Target, a DUF465 domain-containing protein from Alphaproteobacteria: MDQQEILKAQLDKLAKEHRELDSLIGQMMRANVVDQVAIKRLKKRKLILKDQVEKIKSILLPDIIA

Starting antibody Fv: VH: EVQLLESGGGLVQPGGSLRLSCAASGFVLRVYPTSWVRQAPGKGLEWVSVIGHGGGSTYYADSVKGRFTISRDNSKNTLYLQMNSLRAEDTAVYYCTTFLILSRDHDSGYWGQGTLVTVSS VL: DIVMTQSPLSLPVTPGEPASISCRSSQSVVDSNDDDKLDWYLQKPGQSPQLLIYLADMRASGVPDRFSGSGSGTDFTLKISRVEAEDVGVYYCMQSFDSRWTFGQGTKLEIK

Predicted starting complex, target first:
Amino acid sequence: MDQQEILKAQLDKLAKEHRELDSLIGQMMRANVVDQVAIKRLKKRKLILKDQVEKIKSILLPDIIA
Amino acid sequence: EVQLLESGGGLVQPGGSLRLSCAASGFVLRVYPTSWVRQAPGKGLEWVSVIGHGGGSTYYADSVKGRFTISRDNSKNTLYLQMNSLRAEDTAVYYCTTFLILSRDHDSGYWGQGTLVTVSS
Amino acid sequence: DIVMTQSPLSLPVTPGEPASISCRSSQSVVDSNDDDKLDWYLQKPGQSPQLLIYLADMRASGVPDRFSGSGSGTDFTLKISRVEAEDVGVYYCMQSFDSRWTFGQGTKLEIK
């Protein structure tokens, strides 16, 4: 049971998904026919992924109190 | 596989105490805010308490504040609810629940099967 | 506490027909990211609740696309485009805008 290794693997996976989603949203926004409802939902997912990534980072790399 | 399993319910006298456990598997519990929600027989859902991610802030419903304590043991990947000064109105099935994202296909809410607490003389 | 009010409380439906459930909050549940912190749950008979919709309109994994959520601010709607027998149960809306989550009273969907 190595929670650090599990969290690092999850962080890498979620960060990759976030980057891919950011690229997809950009591509969709440049399209001639833009589905605004679909883009709004992808932006919501992008934000949740970023929040999860930041939560995992905070556990893996705790702040050093100065 | 993601699972939440509650335990520790039972019959207890008014004024008594119980400690509920929620064992998590398939994910690291401390990443996700995790709640206790209860349901009295024949009634709707009532939120009880939440613990936040990491070293987590705790919050309680007014009906249980001062009597219940939520906590987490990260080494056991387990959530707890310490219930003191129990009353008849605390009789309910108690669920633990969390929302989590593990991958593209795992963005959902997960609930345990529940554990019954009966407070009766 | 933020009061969540559902209507109707009882919803008999013929299989194959659409269904609609309303949820109103006593104050706005929109967070600083412009996300509506409003979830929909289904509790089938004898089962634990299951998440259907989060952030007002996001379907959880594994939820059929006949379920959809809409609305913002204080007014929200869950729609089922074609009710199936397995959709029976009690539907709850829930706000997670503040730390003190609150549920609606529940809407019992049944086949007539």
């Amino acid at each position: 049971m190595d929670q650090q290794e599990i969290l690092k693997a999850q962080l890498d996976k979620l960060a990759k998904e976030h980057r891919e989603l950011d690229s997809l949203i950009g591509q969709m926004m440049r399209a001639n026919v833009v589905d605004q409802v679909a883009i709004k939902r992808l932006k919501k997912r992008k934000l949740i992924l970023k929040d999860q990534v930041e939560k995992i980072k905070s556990i893996l790399l705790p702040d050093i109190i100065a | 596989e993601v699972q939440l399993l509650e335990s520790g319910g039972g019959l207890v006298q008014p004024g008594g105490s119980l400690r509920l456990s929620c064992a998590a598997s398939g994910f690291v519990l401390r990443v996700y805010p995790t709640s206790w929600v209860r349901q009295a027989p024949g009634k709707g859902l009532e939120w009880v308490s939440v613990i936040g991610h990491g070293g987590g802030s705790t919050y309680y419903a007014d009906s249980v504040k001062g009597r219940f304590t939520i906590s987490r043991d990260n080494s056991k990947n387990t959530l707890y609810l310490q219930m003191n000064s129990l009353r008849a109105e605390d009789t309910a099935v108690y669920y633990c629940t969390t929302f989590l994202i593990l991958s593209r296909d795992h963005d959902s809410g997960y609930w345990g099967q529940g554990t019954l607490v009966t407070v009766s003389s | 506490d933020i009061v969540m009010t559902q209507s109707p409380l009882s919803l008999p439906v013929t299989p194959g027909e659409p269904a609609s459930i309303s949820c109103r909050s006593s104050q706005s549940v929109v967070d600083s990211n412009d996300d509506d912190k409003l979830d929909w749950y289904l509790q089938k008979p004898g089962q634990s609740p299951q998440l259907l919709i989060y952030l007002a309109d996001m379907r959880a994994s594994g939820v059929p696309d006949r379920f959809s959520g809409s609305g913002s601010g204080t007014d929200f709607t869950l729609k089922i485009s074609r009710v199936e027998a397995e959709d029976v149960g009690v539907y709850y809306c829930m706000q997670s805008f503040d730390s003190r989550w609150t549920f609606g009273q529940g809407t019992k969907l049944e086949i007539k």

The site is helical. The heavy chain contacts target residues within Q3–E20 and R45–I59, while the light chain covers basic R41, K44 and R45 and hydrophobic L47 and I48. Numbering is sequential along each chain, and residues without a heavy-chain or light-chain label are the target's.

None of these binders has been made or tested; all structures and outcomes are computed. Each round modifies the parent sequence, the best design so far, and is compared with it.

## Round 1

Heavy-chain Y32D+I101E+S103R replaces a tyrosine contacting Q10 and Q52, an isoleucine contacting both plus I48, and a serine with a backbone hydrogen bond to R45. Put simply, the trio makes predicted binding much weaker. No reliable pose emerges, so no one new charge can be blamed.

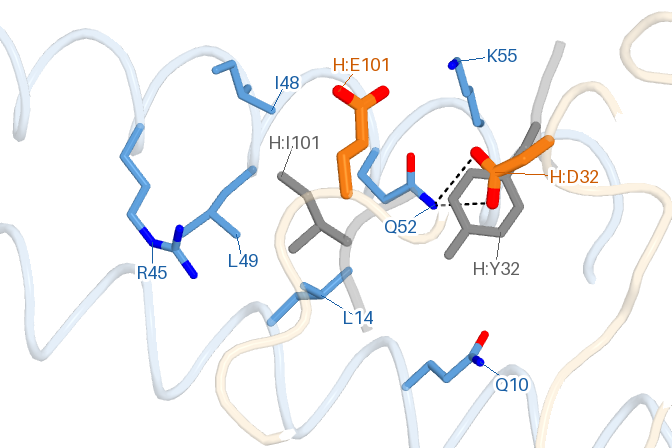
Heavy-chain I101E+Y32D, old side chains gray and new orange, with target residues including Q10, I48 and Q52 in blue. Each close-up shows one of several predicted models, with close polar atoms joined by dashes; some don't hold up in repeat predictions, and the text doesn't count them.

## Round 2

Heavy-chain P33S + light-chain L55F changes a proline grazing K55 and a leucine that rests on I48 and has a backbone hydrogen bond to K44. Once both are in, affinity is expected to be much lower. The binder cannot be placed confidently; altered loop shape or crowding at I48 may be responsible.

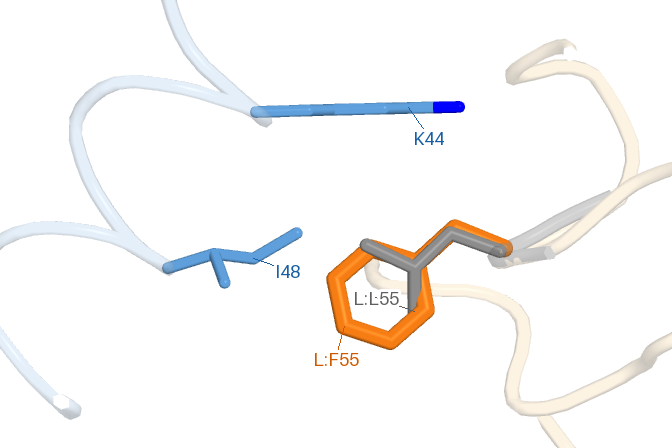
Light-chain L55F overlaid on the parent pose, near K44 and I48.

## Round 3

Heavy-chain G54A+R104Q alters a glycine brushing I59 and an arginine with a backbone hydrogen bond to E17 and a salt bridge to E20. Following these substitutions, the binder is predicted to bind far less tightly. Its pose is too uncertain to show why.

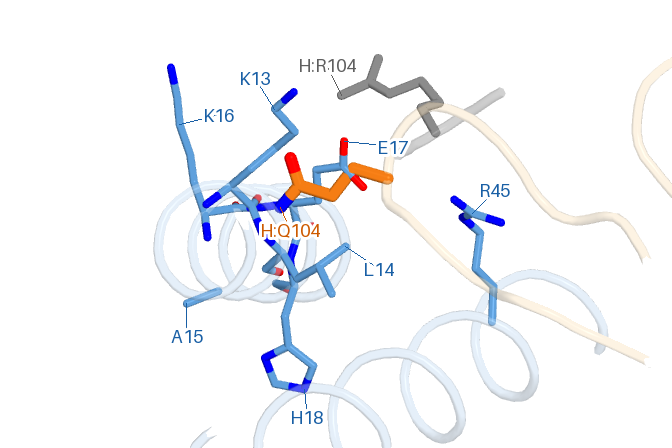
Heavy-chain R104Q overlaid on the parent pose, near K13, E17 and R45.

## Round 4

Heavy-chain Y32D+D107N replaces the tyrosine that hydrogen-bonds to Q10 and lies against Q52, and an aspartate salt-bridged to R45. In short, the pair makes the modelled binder stick more tightly, and it is carried forward.

Heavy-chain D32 hydrogen-bonds to Q52, heavy-chain N107 only grazes R45, and heavy-chain R104 gains contact with L21. A small acid may suit the neighbourhood of Q52 and positively charged K55, though neither substitution is tested alone.

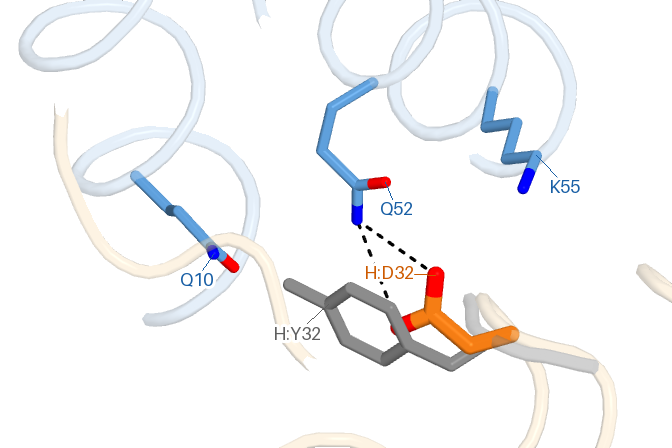
Heavy-chain Y32D with Q10, Q52 and K55.

## Round 5

In heavy-chain H53Y+R104V, the outgoing histidine touches K55 and I59 and hydrogen-bonds to S58, while the arginine contacts E17, L21 and R45. With both in the sequence, computed affinity is much lower. The tyrosine keeps only K55, and the valine hardly reaches E17. The larger ring may fit poorly beside S58.

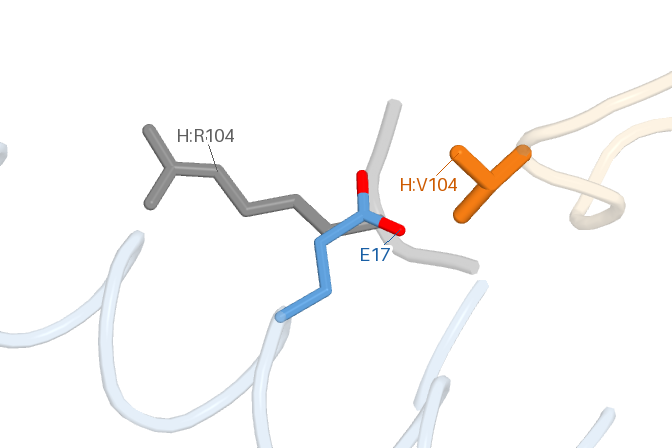
Heavy-chain R104V near E17, with the parent overlaid on the new pose.

## Round 6

Heavy-chain R30T+L102V + light-chain Y54Q replaces an arginine against I59, a leucine skimming Q10, K13 and L14, and a framework tyrosine on I48. Afterwards, predicted binding is far weaker.

The threonine retains I59 and the valine gains a backbone hydrogen bond to K13, but the glutamine has no lasting contact. Light-chain M58 trades R41 for I48. Losing aromatic cover over I48 plausibly contributes.

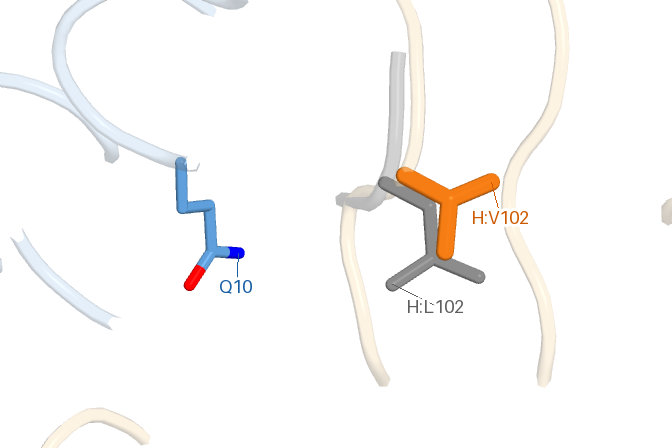
Heavy-chain L102V beside Q10.

## Round 7

Heavy-chain L102Q + light-chain M58S changes that same leucine and a methionine lying against R41, K44 and R45. Put simply, the pair greatly loosens predicted binding. There is no dependable pose, but serine may be too short to reach the hydrocarbon stems of those basic residues.

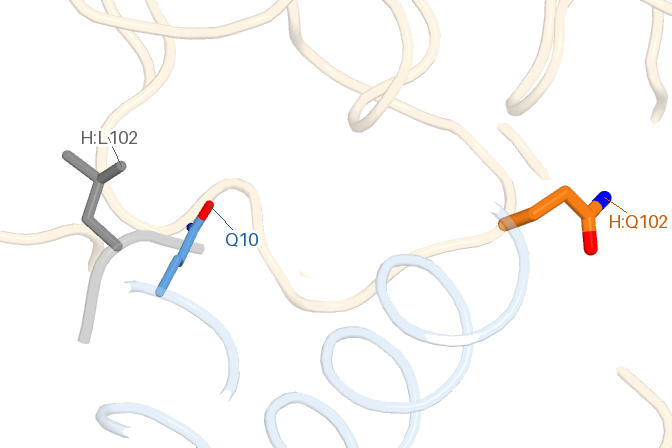
Heavy-chain L102Q overlaid on the parent pose, near Q10.

## Round 8

Heavy-chain I101V+R104V + light-chain D35M replaces the isoleucine at Q10, I48 and Q52, the arginine at E17, L21 and R45, and an aspartate just reaching K44 and L47. Once these are in, predicted affinity is higher, and all three join the parent sequence.

Heavy-chain V101 preserves the isoleucine's contacts. Heavy-chain V104 keeps backbone hydrogen bonds to E17 and R45 and exchanges L21 for L49, while light-chain M35 settles against K44 and L47. Better nonpolar packing is a likely reason. Heavy-chain R104V also appears in round 5, so it does not guarantee a gain.

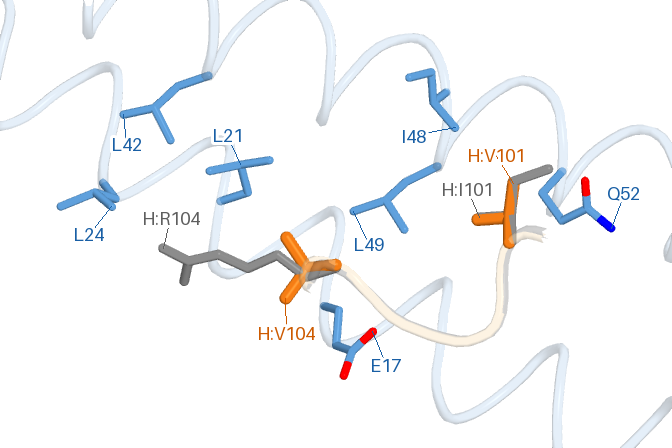
Heavy-chain R104V+I101V with E17, L21, I48, L49 and Q52.

## Round 9

Heavy-chain V101P+L102V+V104L alters both new valines, which sit against I48, Q52, E17 and L49, and the loosely engaged leucine between them. Following this change, the binder is expected to bind less tightly.

The proline keeps only I48, the new valine brushes L14 and R45, and the new leucine meets Q10. The backbone hydrogen bonds to Q10, E17 and R45 disappear, perhaps because proline, rigid and lacking an amide hydrogen, reshapes CDR-H3.

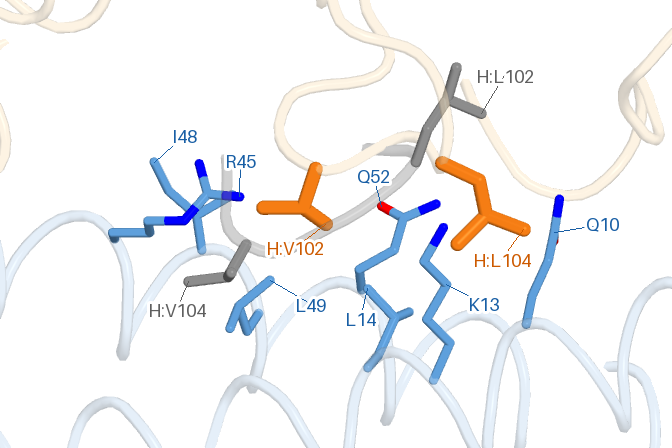
Heavy-chain V104L+L102V near Q10, L14 and R45, with the parent overlaid on the new pose.

## Round 10

Heavy-chain L102F + light-chain M35K+D57S replaces the leucine near L14, the methionine on K44 and L47, and an aspartate salt-bridged to R41 and K44. In short, the modelled binder sticks much less tightly. No trustworthy pose results, though adding a lysine and removing an acid could repel this basic patch.

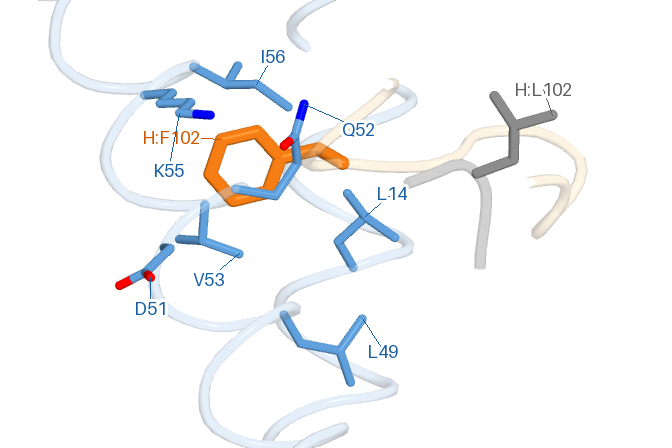
Heavy-chain L102F overlaid on the parent pose, near L14, L49 and Q52.

## Round 11

Heavy-chain R30Y + light-chain Y54L changes the arginine on I59 and the tyrosine on I48. With both in place, computed affinity is lower.

The new tyrosine holds I59 and hydrogen-bonds to Q3, but the leucine scarcely meets I48. Light-chain D57 and light-chain M58 both lose R41, which may help outweigh the added bond.

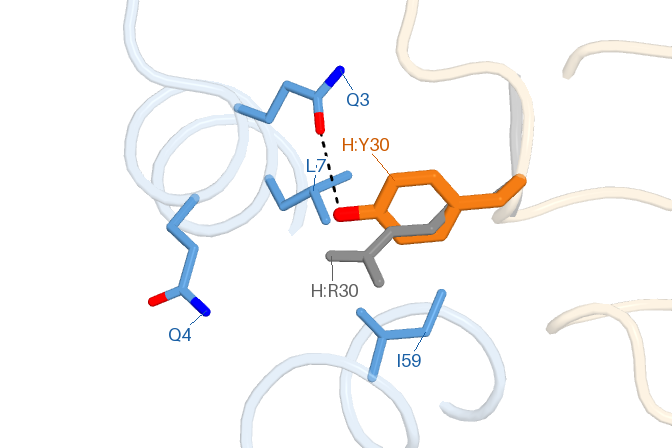
Heavy-chain R30Y with Q3, Q4, L7 and I59.

## Round 12

Heavy-chain V31L + light-chain Y54H replaces a valine against L7 and I59 and, again, the tyrosine on I48. Following these substitutions, predicted binding is weaker.

The leucine contacts K55, I56 and I59, while the histidine finds no stable partner. The same two R41 contacts vanish and light-chain M58 picks up I48, suggesting that the tyrosine helps position its neighbours.

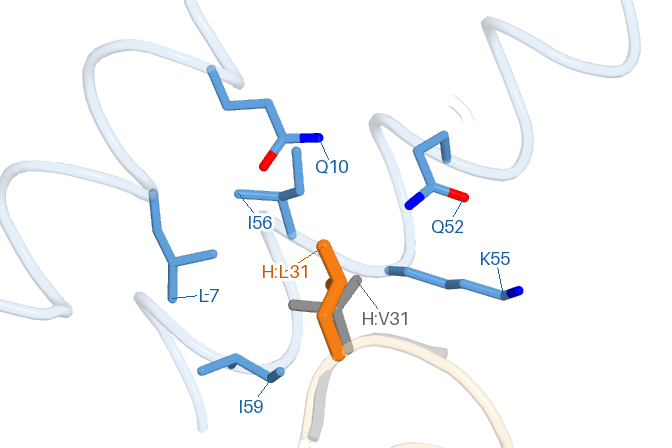
Heavy-chain V31L with L7, K55, I56 and I59.

## Round 13

Heavy-chain V104A+N107D changes the valine contacting E17, R45 and L49 and an asparagine grazing R45 and I48. Put simply, the pair makes the modelled binder stick less tightly.

The R45 salt bridge returns, but the alanine touches only K13. Heavy-chain L102 takes over I48 and Q52 from heavy-chain V101, and heavy-chain D32 loses a salt bridge to K55. Alanine may be too small to keep the loop seated.

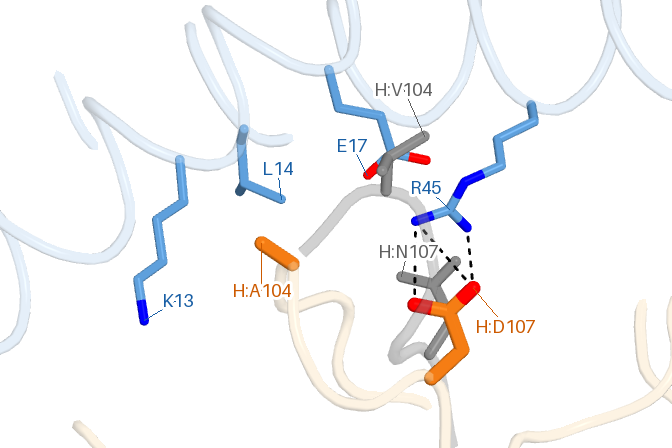
Heavy-chain V104A+N107D near K13, E17 and R45, with the parent overlaid on the new pose.

## Round 14

Heavy-chain V101N + light-chain D57Y replaces the valine at Q10, I48 and Q52 and the aspartate paired with R41 and K44. Once both are in, expected affinity is much lower.

The pose shifts, the asparagine makes no lasting contact, and the tyrosine merely leans on R41. Light-chain D34 gains a salt bridge to K40, apparently too little to offset the lost packing and charge pairs.

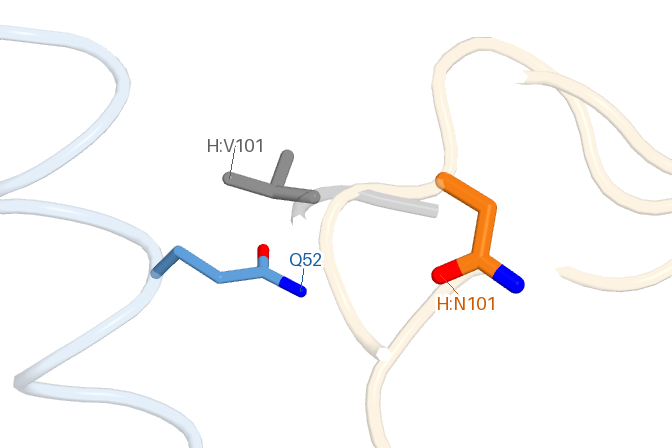
Heavy-chain V101N near Q52, with the parent overlaid on the new pose.

## Round 15

Heavy-chain V28W+R30M+P33E changes a valine against Q3, I6 and L7, the arginine on I59 and the proline near K55. Following this change, the binder is predicted to bind far less tightly.

The tryptophan keeps only I6, the methionine touches Q3, L7 and I59, and the glutamate stays unengaged. Hydrogen bonds to Q52 and S58 are lost, possibly because the altered CDR-H1 sits differently.

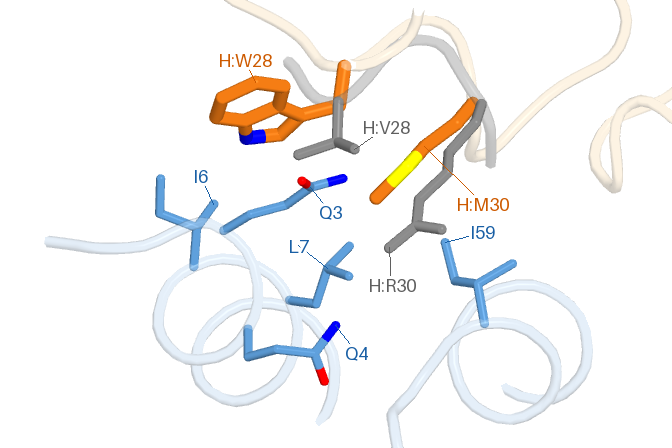
Heavy-chain V28W+R30M with Q3, I6, L7 and I59.

## The resulting design

The best design comes from round 8: VH: EVQLLESGGGLVQPGGSLRLSCAASGFVLRVDPTSWVRQAPGKGLEWVSVIGHGGGSTYYADSVKGRFTISRDNSKNTLYLQMNSLRAEDTAVYYCTTFLVLSVDHNSGYWGQGTLVTVSS VL: DIVMTQSPLSLPVTPGEPASISCRSSQSVVDSNDMDKLDWYLQKPGQSPQLLIYLADMRASGVPDRFSGSGSGTDFTLKISRVEAEDVGVYYCMQSFDSRWTFGQGTKLEIK

It carries heavy-chain Y32D+I101V+R104V+D107N and light-chain D35M. Predicted binding is far better than at the start, with moderate confidence in the interface.

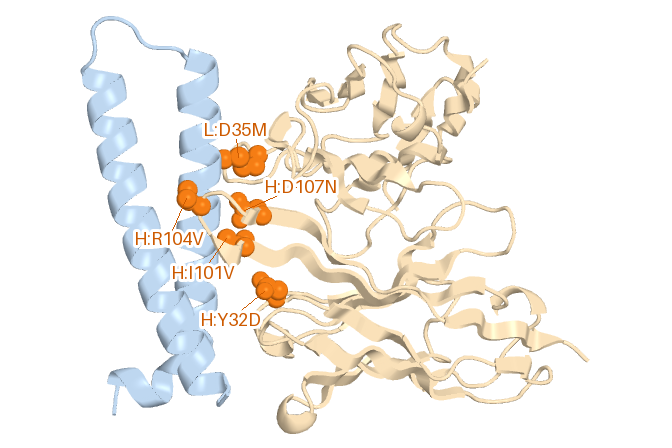
The final complex, target pale blue and binder pale orange, with substituted side chains as orange spheres.

## What the target wants

Because substitutions always come in groups, single-position preferences are inferences. The predictions favor compact nonpolar residues at heavy-chain V101 and heavy-chain V104, covering I48 and L49 while keeping backbone hydrogen bonds to Q10, E17 and R45. They also favor small hydrophobes at heavy-chain positions 28 and 31 beside L7, acidic heavy-chain D32 facing Q52 and K55, and heavy-chain H53 bonding to S58.

Around the basic patch, they favor both charge pairing and nonpolar cover: acidic light-chain D57 for R41 and K44, flexible methionines at light-chain positions 35 and 58, and aromatic light-chain Y54 over I48. They argue against replacing that tyrosine or aspartate, adding positive charge near K44, or accepting a new polar contact at the cost of unseating CDR-H3.